The target is an AraC family transcriptional regulator from Pseudomonas.

Target sequence, whose residues are written without a prefix: MSEGFQRALQQSPMQYVKALRLDAARNELLCSGSDRLVSEVAEAWGFNHLGRFSEQYRRRFGELPSSTPRG

Starting antibody Fv, with heavy (H:) and light (L:) chains each numbered sequentially: VH: EVKLVESEGGLVQPGSSMKFSCTASGFTFSSYLMAWVRQVPGKGLEWVANIFGRGSSTDYLDSLKSRFIISRDNAKNILYLQMSSLKSEDTATYYCARAGRGDTFQYWGQGTTLTVSS VL: DIVMTQSQKFMSTSVGDRVSVTCKASQNVYDEVAWYQQKPGQSPKALIYSASNRVSGVPDRFTGSGSGTDFTLTINNVQSEDLAYFCQQNLSDPRTFGGGTKLEIK

Here is the predicted structure of the unmutated complex.
């Protein structure tokens, strides 16, 4: 199951969980006021490196976390 | 009023260790990423390290990673920088800084000077 | 590491002038640039975040512009206390600063 799943989806289970965390982080930014800092959101969703979070976020959503519209 | 106050600096010999502290007041300390930034006299600014608000993760300038440790005590509102195996190139003024909007360092302490000399 | 270059280390100017301080990033940093002012014997003071947003309490004579790799801090009505300016990229660690531009006020 896990190897067949990984090959079919072109990603590992860990990569899949990371994508879900990025989605949750974006949803939090979209629903938050401008006073909610990117570093706070990154920490809340278990990201341990702010610059790497920002790049991974940009790759997934086409914009930086700091540029994400707020509620 | 946001206030950041670094501990007293000093003159130490190469190979020594030193620990700076930065006492924070006027804001919810645990909600903010904190950093140390240093400035060599007459030269530019260099980011040293940062630490997330809850202390869950740290990051360092690669050349300092083996010798410097950033930490925080959120119960006492104190940020620390532990420095070991000090070299003459570590001579600088060290600033405690708090992140704000745009991840910009909006608040700075007065700075504390470390001199590493034989 | 992202290198931030301020090609003008010193600039001569006079009180009342309009001055543009430039900064170039070694790669695309989008709008993740901050500007700081530093006066002699003082810690840096943030002026601009996200390339063009003025920090609260900063006079409107300071204006940030640019995106991508080329950034400018424009200072209108230069005053005698305007001394040194640093850019910084906030996109990735290590956070890196420009070498600074010092105004020589005549």
């Amino acid at each position: 199951m896990s190897e067949g799943f990984q090959r079919a989806l072109q990603q590992s289970p860990m990569q899949y969980v990371k994508a879900l965390r990025l989605d949750a982080a974006r949803n939090e930014l979209l629903c938050s006021g401008s006073d909610r800092l990117v570093s706070e959101v990154a920490e809340a969703w278990g990201f341990n490196h702010l610059g790497r979070f920002s790049e991974q976020y940009r790759r997934r959503f086409g914009e930086l976390p700091s540029s994400t519209p707020r509620g | 009023e946001v206030k950041l106050v670094e501990s007293e600096g000093g003159l130490v010999q190469p190979g020594s260790s030193m620990k700076f502290s930065c006492t924070a007041s006027g804001f919810t300390f645990s909600s903010y990423l904190m950093a140390w930034v240093r400035q060599v006299p007459g030269k530019g600014l260099e980011w040293v390290a940062n630490i997330f608000g809850r202390g869950s993760s740290t990051d360092y300038l690669d050349s300092l990673k083996s010798r410097f440790i950033i930490s925080r005590d959120n119960a006492k509102n104190i940020l620390y920088l532990q420095m070991s195996s000090l070299k003459s190139e570590d001579t600088a003024t060290y600033y405690c800084a708090r992140a704000g909007r745009g991840d910009t360092f909006q608040y700075w302490g007065q700075g504390t000077t470390l001199t590493v000399s034989s | 590491d992202i290198v931030m270059t301020q090609s003008q280390k010193f600039m001569s100017t006079s009180v009342g002038d309009r001055v543009s301080v430039t900064c170039k990033a070694s790669q695309n940093v989008y709008d993740e640039v901050a500007w700081y002012q530093q006066k002699p014997g003082q810690s840096p003071k943030a002026l601009i975040y996200s390339a063009s947003n003025r920090v609260s309490g900063v006079p409107d004579r300071f204006t940030g512009s640019g995106s991508g790799t080329d950034f400018t801090l424009t200072i209108n009505n230069v005053q005698s206390e305007d001394l040194a300016y640093f850019c910084q990229q906030n996109l990735s660690d290590p956070r890196t600063f420009g070498g600074g531009t010092k105004l020589e006020i005549k």

Every structure and binding outcome here is predicted by modeling the target with the binder, and none is measured.

## Candidate 1

Is binding to the target preserved, improved, or reduced following H:R54E and L:E32R?

Prediction: Reduced. In the starting design, H:R54 in CDR-H2 hydrogen-bonds to and packs against the target's E43, while L:E32 in CDR-L1 lies against L64 and hydrogen-bonds to S66. The variant cannot be placed reliably on the target. A glutamate beside E43 could be repelled, but this pair of charge reversals does not isolate either edit.

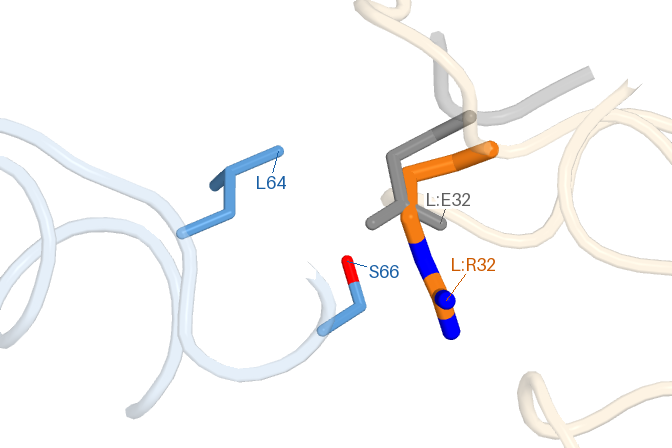
L:E32R near target L64 and S66, with the old side chain gray, the new one orange and target residues blue. These views use one predicted model apiece and draw its polar contacts as dashes; the discussion ignores those that don't recur across predictions.

## Candidate 2

Is H:F52M an upgrade?

Prediction: No, a downgrade. The H:F52 ring in CDR-H2 rests against E43, N48 and L50. With methionine, the model finds no dependable binding arrangement. In this version of the loop, a flexible chain may be a poor substitute for the rigid ring.

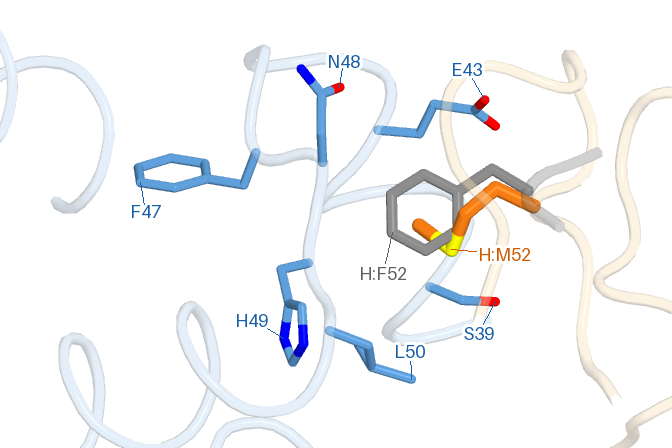
H:F52M with target S39, E43 and F47 through L50.

## Candidate 3

Claim: the H:F52Y variant and the running best bind the target about equally. True or false?

Prediction: False; the variant binds worse. Tyrosine keeps the ring that meets E43, N48 and L50, yet its placement is also uncertain. Aromaticity alone is not enough, and the added hydroxyl may lack room or a polar partner.

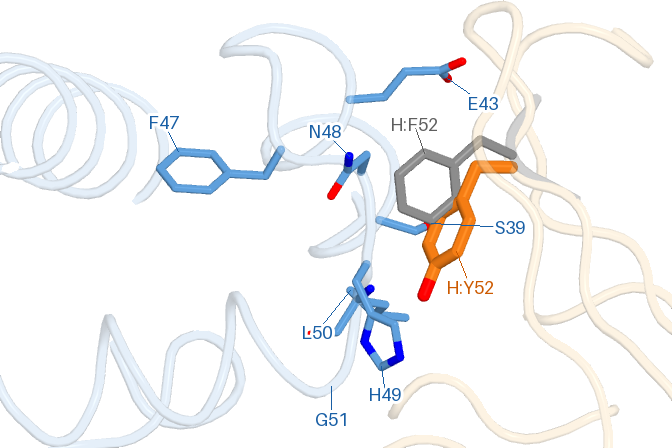
H:F52Y laid onto the earlier design's pose, with target S39, E43 and F47 through G51.

## Candidate 4

Compared with the running best, does the H:T58S version have improved binding?

Prediction: Yes, binding improves. Neither residue at this CDR-H2 position touches the target consistently, but the nearby H:G55 gains a backbone hydrogen bond to E43. Removing threonine's methyl group may let the loop settle more favorably. H:T58S is carried forward.

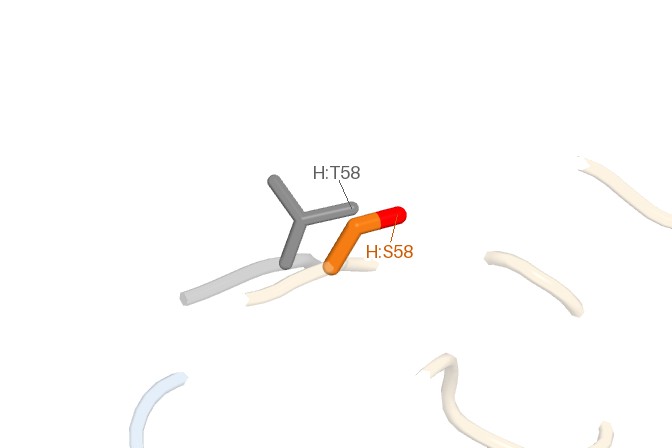
H:T58S, with no target residue close enough to be drawn.

## Candidate 5

Is binding preserved, improved, or reduced following H:S57G?

Prediction: Improved. H:S57 packs against N48 and hydrogen-bonds to its backbone, whereas glycine only grazes it. L:Y30 also loses a hydrogen bond to R58. In exchange, H:F52 reaches A42 and H49, and H:D59 packs against H49. Glycine's small size and backbone freedom seem to let its neighbors fit closer. The edit joins the running best.

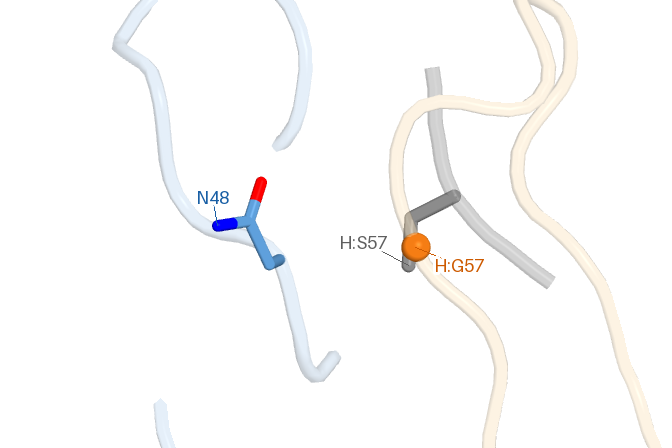
H:S57G beside target N48.

## Candidate 6

Is L:L91Y an upgrade?

Prediction: No, a downgrade. L:L91 in CDR-L3 makes a nonpolar contact with L64. Tyrosine keeps it and adds packing and a hydrogen bond with R58, while H:L33 comes to rest against L50. These added contacts do not explain the decline, and leucine stays.

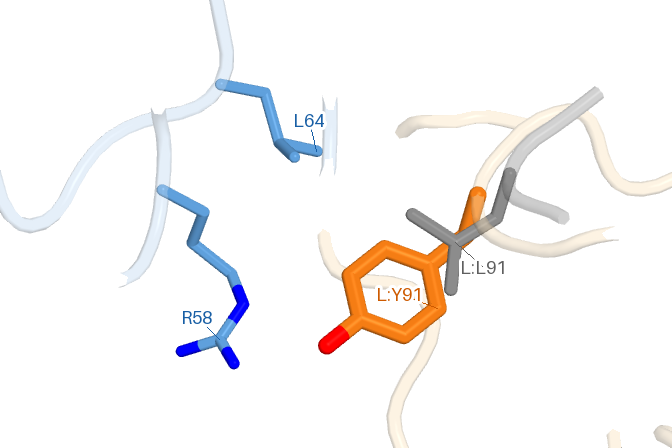
L:L91Y with target R58 and L64.

## Candidate 7

Claim: the H:F52M variant of the current running best binds about as well as its parent. True or false?

Prediction: False; the variant binds better. Phenylalanine by now touches S39, A42, E43, N48, H49 and L50. Methionine retains only S39, E43 and N48, but H:L33 takes up L50, and H:S56 packs against and hydrogen-bonds to N48. The parent differs from that of candidate 2 by H:T58S and H:S57G, which apparently let the loop make use of a slimmer side chain. H:F52M is kept.

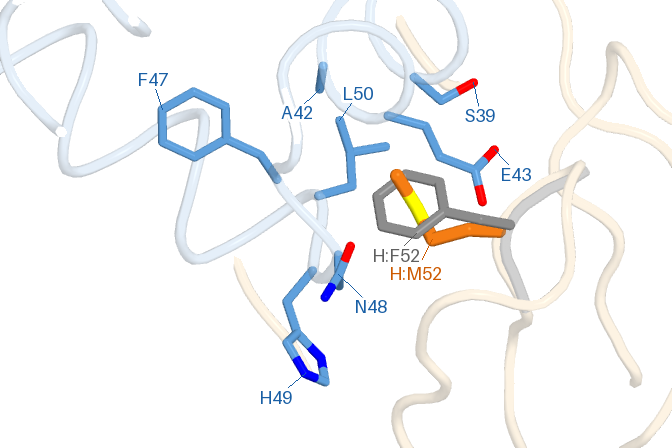
H:F52M with target S39, A42, E43 and F47 through L50.

## Candidate 8

Does the version with H:G55Y and L:L91D bind better than the running best?

Prediction: No, binding declines sharply. H:G55 sits at the edge of E43 and L:L91 lies against L64; after the edits, no reliable complex emerges. Tyrosine may crowd the CDR-H2 turn, and aspartate is a poor partner for a leucine. Either or both could be responsible.

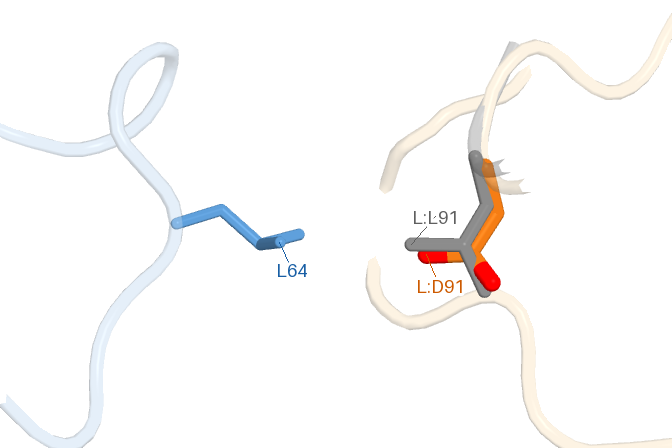
L:L91D laid onto the earlier design's pose, with target L64.

## Candidate 9

Is binding preserved, improved, or reduced following H:R54Y?

Prediction: Greatly reduced. Tyrosine keeps both the backbone hydrogen bond to E43 and the packing against it, so the contacts do not account for the drop. Arginine's positive charge probably suits this acidic patch, which would also fit the result with glutamate in candidate 1.

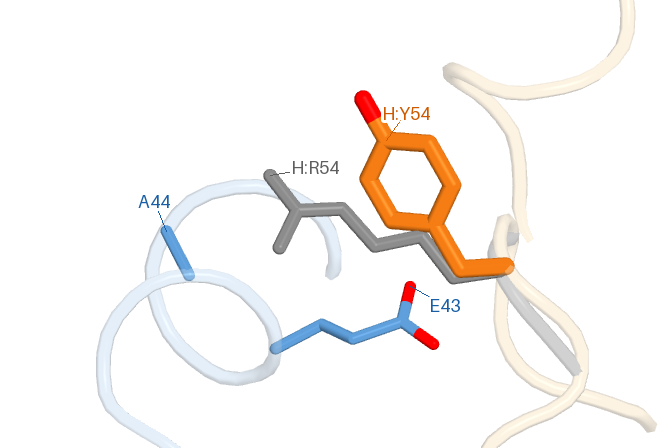
H:R54Y with target E43 and A44.

## Candidate 10

Is the combination of H:S56G and H:D103K an upgrade?

Prediction: No, a large downgrade. H:S56 hydrogen-bonds to and packs against both E43 and N48, and H:D103 in CDR-H3 lies against L50. The variant's position on the target is uncertain. Glycine removes a well-connected hydroxyl and lysine brings a longer chain of opposite charge, but their effects cannot be separated.

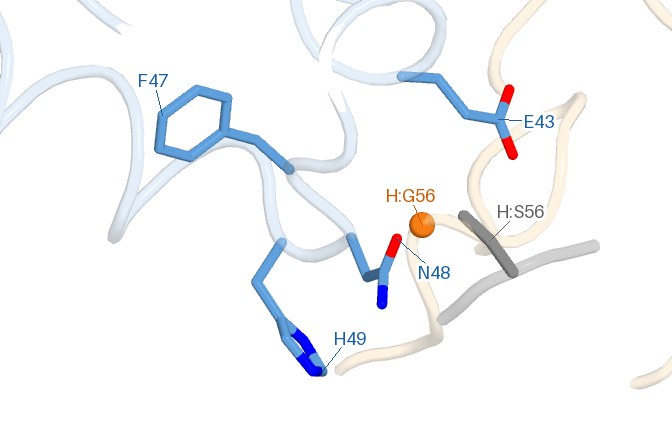
H:S56G laid onto the earlier design's pose, with target E43, F47, N48 and H49.

## Candidate 11

Claim: the L:E32R variant and the running best bind about equally. True or false?

Prediction: True, about equally. Like glutamate, arginine packs against L64 and hydrogen-bonds to S66. Both partners are uncharged, so a long chain with a polar tip seems to serve whatever its charge. This points to H:R54E as the likelier problem in candidate 1, though the parent has since changed. The running best keeps L:E32.

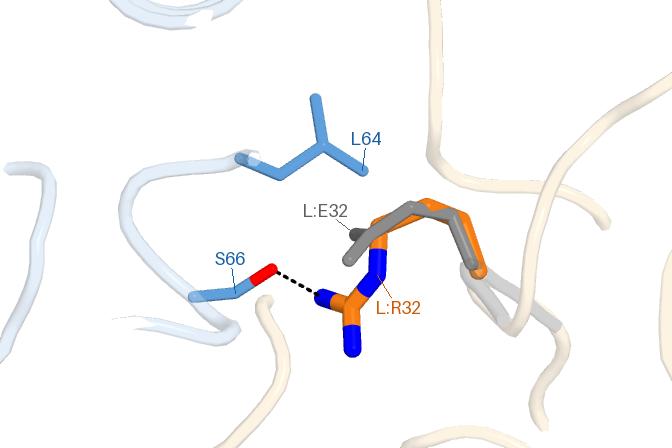
L:E32R with target L64 and S66.

## Candidate 12

Compared with the running best, does the L:R95K version have improved binding?

Prediction: No, binding is on a par. L:R95 in CDR-L3 only brushes L50 and G51, and lysine keeps the charge while making no lasting contact. Little seems to depend on that light touch. The edit is not adopted.

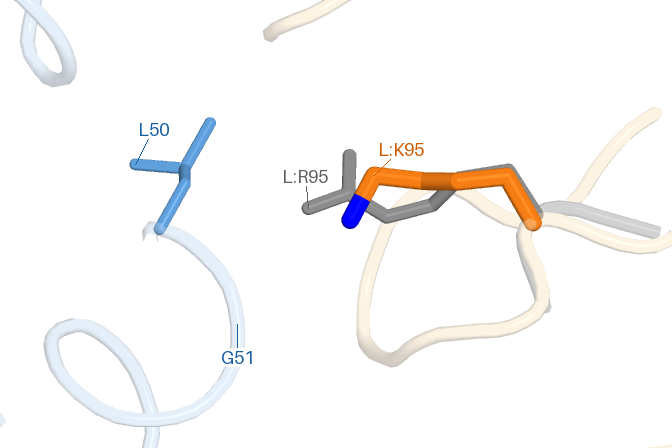
L:R95K near target L50 and G51.

## Candidate 13

Is binding preserved, improved, or reduced following H:R101E?

Prediction: Reduced. H:R101 in CDR-H3 skims S34 and L37, and glutamate skims only L37. New hydrogen bonds from H:D103 to S39 and the V38 backbone do not make up the difference. Arginine forms a salt bridge with D35 in the starting design, so a negative charge near that loop is plausibly unwelcome.

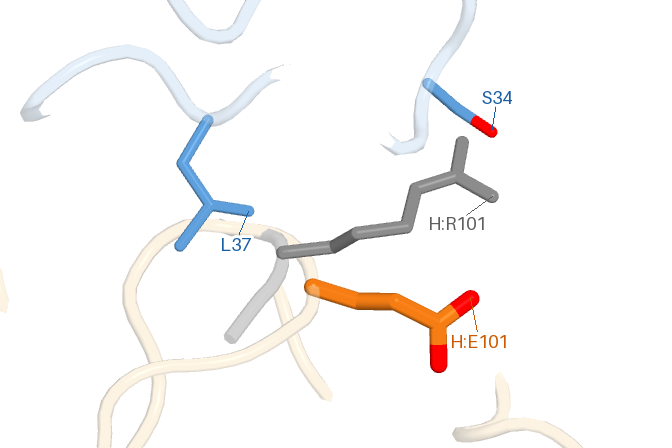
H:R101E near target S34 and L37.

## Candidate 14

Is H:R101Y an upgrade?

Prediction: No, a large downgrade. Tyrosine replaces arginine's glancing contacts with packing on L37 and a hydrogen bond to the S34 backbone. Both replacements at H:101 remove the positive charge near D35, which may matter more than close contact. Why tyrosine fares worse than glutamate is unclear.

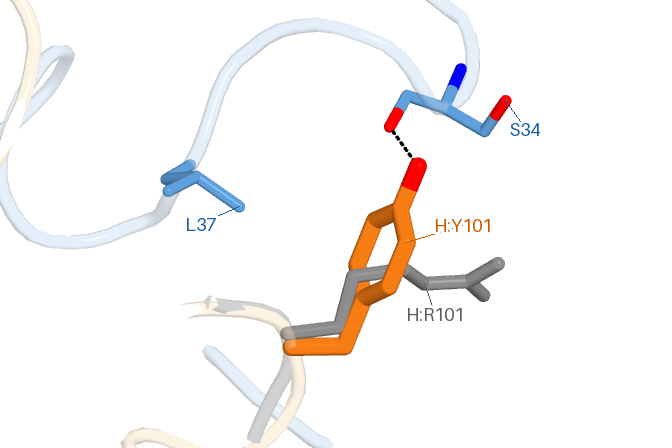
H:R101Y with target S34 and L37.

## Candidate 15

Claim: the H:G55E variant and the running best bind about equally. True or false?

Prediction: False; the variant binds far worse. Glycine and glutamate both make only marginal contact with E43. Like charges may repel here, or the turn may need a backbone shape that glycine adopts most easily. The second explanation would also cover H:G55Y in candidate 8.

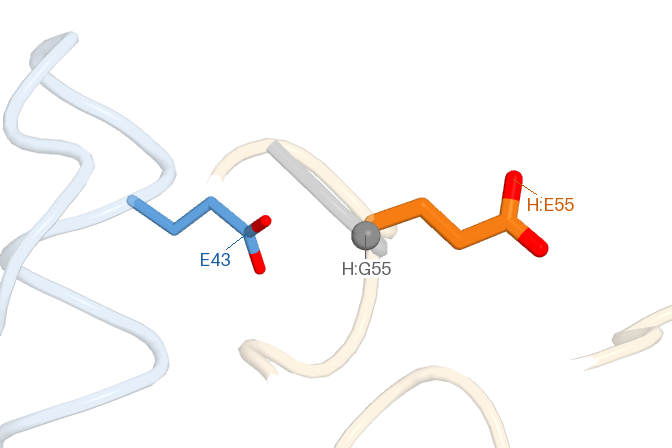
H:G55E beside target E43.

## Candidate 16

Does the H:M52L version bind better than the running best?

Prediction: No, binding is on a par. Leucine keeps methionine's contacts with E43 and N48 but misses S39. Packing of H:L33 on L50 and of H:S56 on N48 is also lost, at no clear cost. A medium-sized nonpolar side chain appears sufficient in this loop, and methionine stays.

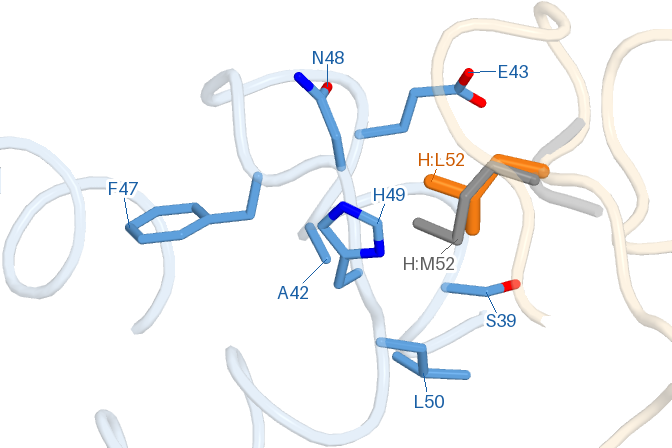
H:M52L with target S39, A42, E43 and F47 through L50.

## Candidate 17

Is binding preserved, improved, or reduced following L:L91Y and L:P94S?

Prediction: Improved. Tyrosine preserves leucine's packing on L64 and now hydrogen-bonds to E55, rather than to R58 as in candidate 6. Neither proline nor serine at L:94 makes steady contact. Elsewhere, H:D59 gains a salt bridge with R52, H:R54 packs against A44 and H:D103 hydrogen-bonds to the S39 backbone, while H:L33 leaves L50.

Removing proline may free CDR-L3 to aim the tyrosine differently. However, H:F52M has also arrived since candidate 6, so no single edit can take the credit. Both edits are carried forward.

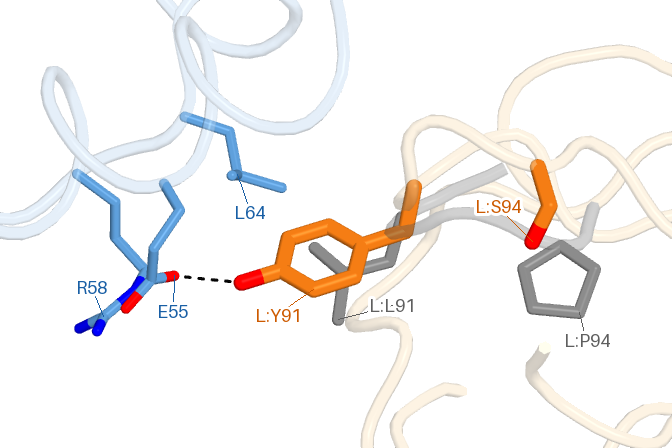
L:L91Y and L:P94S with target E55, R58 and L64.

## What the predictions favor

Candidate 17 is the best design overall, combining H:F52M, H:S57G, H:T58S, L:L91Y and L:P94S. It is predicted to bind far better than the start, with a confidently modeled interface.

Final sequence: VH: EVKLVESEGGLVQPGSSMKFSCTASGFTFSSYLMAWVRQVPGKGLEWVANIMGRGSGSDYLDSLKSRFIISRDNAKNILYLQMSSLKSEDTATYYCARAGRGDTFQYWGQGTTLTVSS VL: DIVMTQSQKFMSTSVGDRVSVTCKASQNVYDEVAWYQQKPGQSPKALIYSASNRVSGVPDRFTGSGSGTDFTLTINNVQSEDLAYFCQQNYSDSRTFGGGTKLEIK

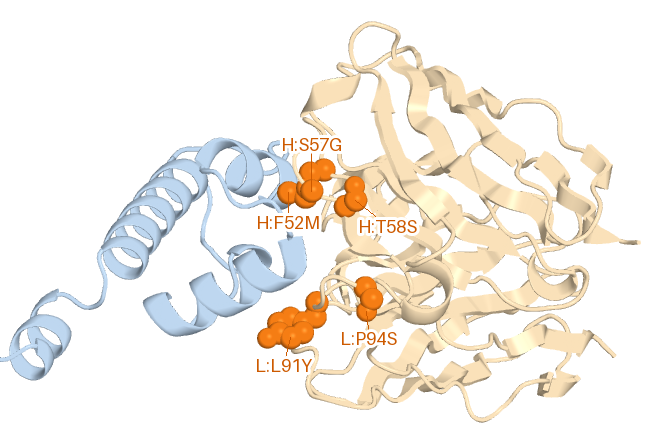
The final complex, with the target pale blue, the binder pale orange and side chains that differ from the start as orange spheres.

The modeled interface centers on the target's E43, which CDR-H2 holds through backbone hydrogen bonds from H:G53 to H:S56. The predictions favor arginine at H:54, glycine at H:55 and a serine at H:56 that reaches both E43 and N48. They also favor small residues at H:57 and H:58 and, once those are present, methionine or leucine at H:52.

Complementary charges flank this center: H:R101 pairs with D35, and H:D59 and L:D93 pair with R52, although those two aspartates are untested by edits. H:L33 and H:D103 meet S39. On the light chain, L:Y30, L:E32 and L:Y91 cover L64 with rings or long chains whose polar tips reach R58, S66 and E55, respectively. Tyrosine at L:91 is favored only in the design that also carries L:P94S and H:F52M, while L:32 accepts either charge and L:95 accepts lysine.

The predictions argue against acidic or aromatic replacements at H:54, H:55 and H:101, and against judging an edit by its added contacts alone.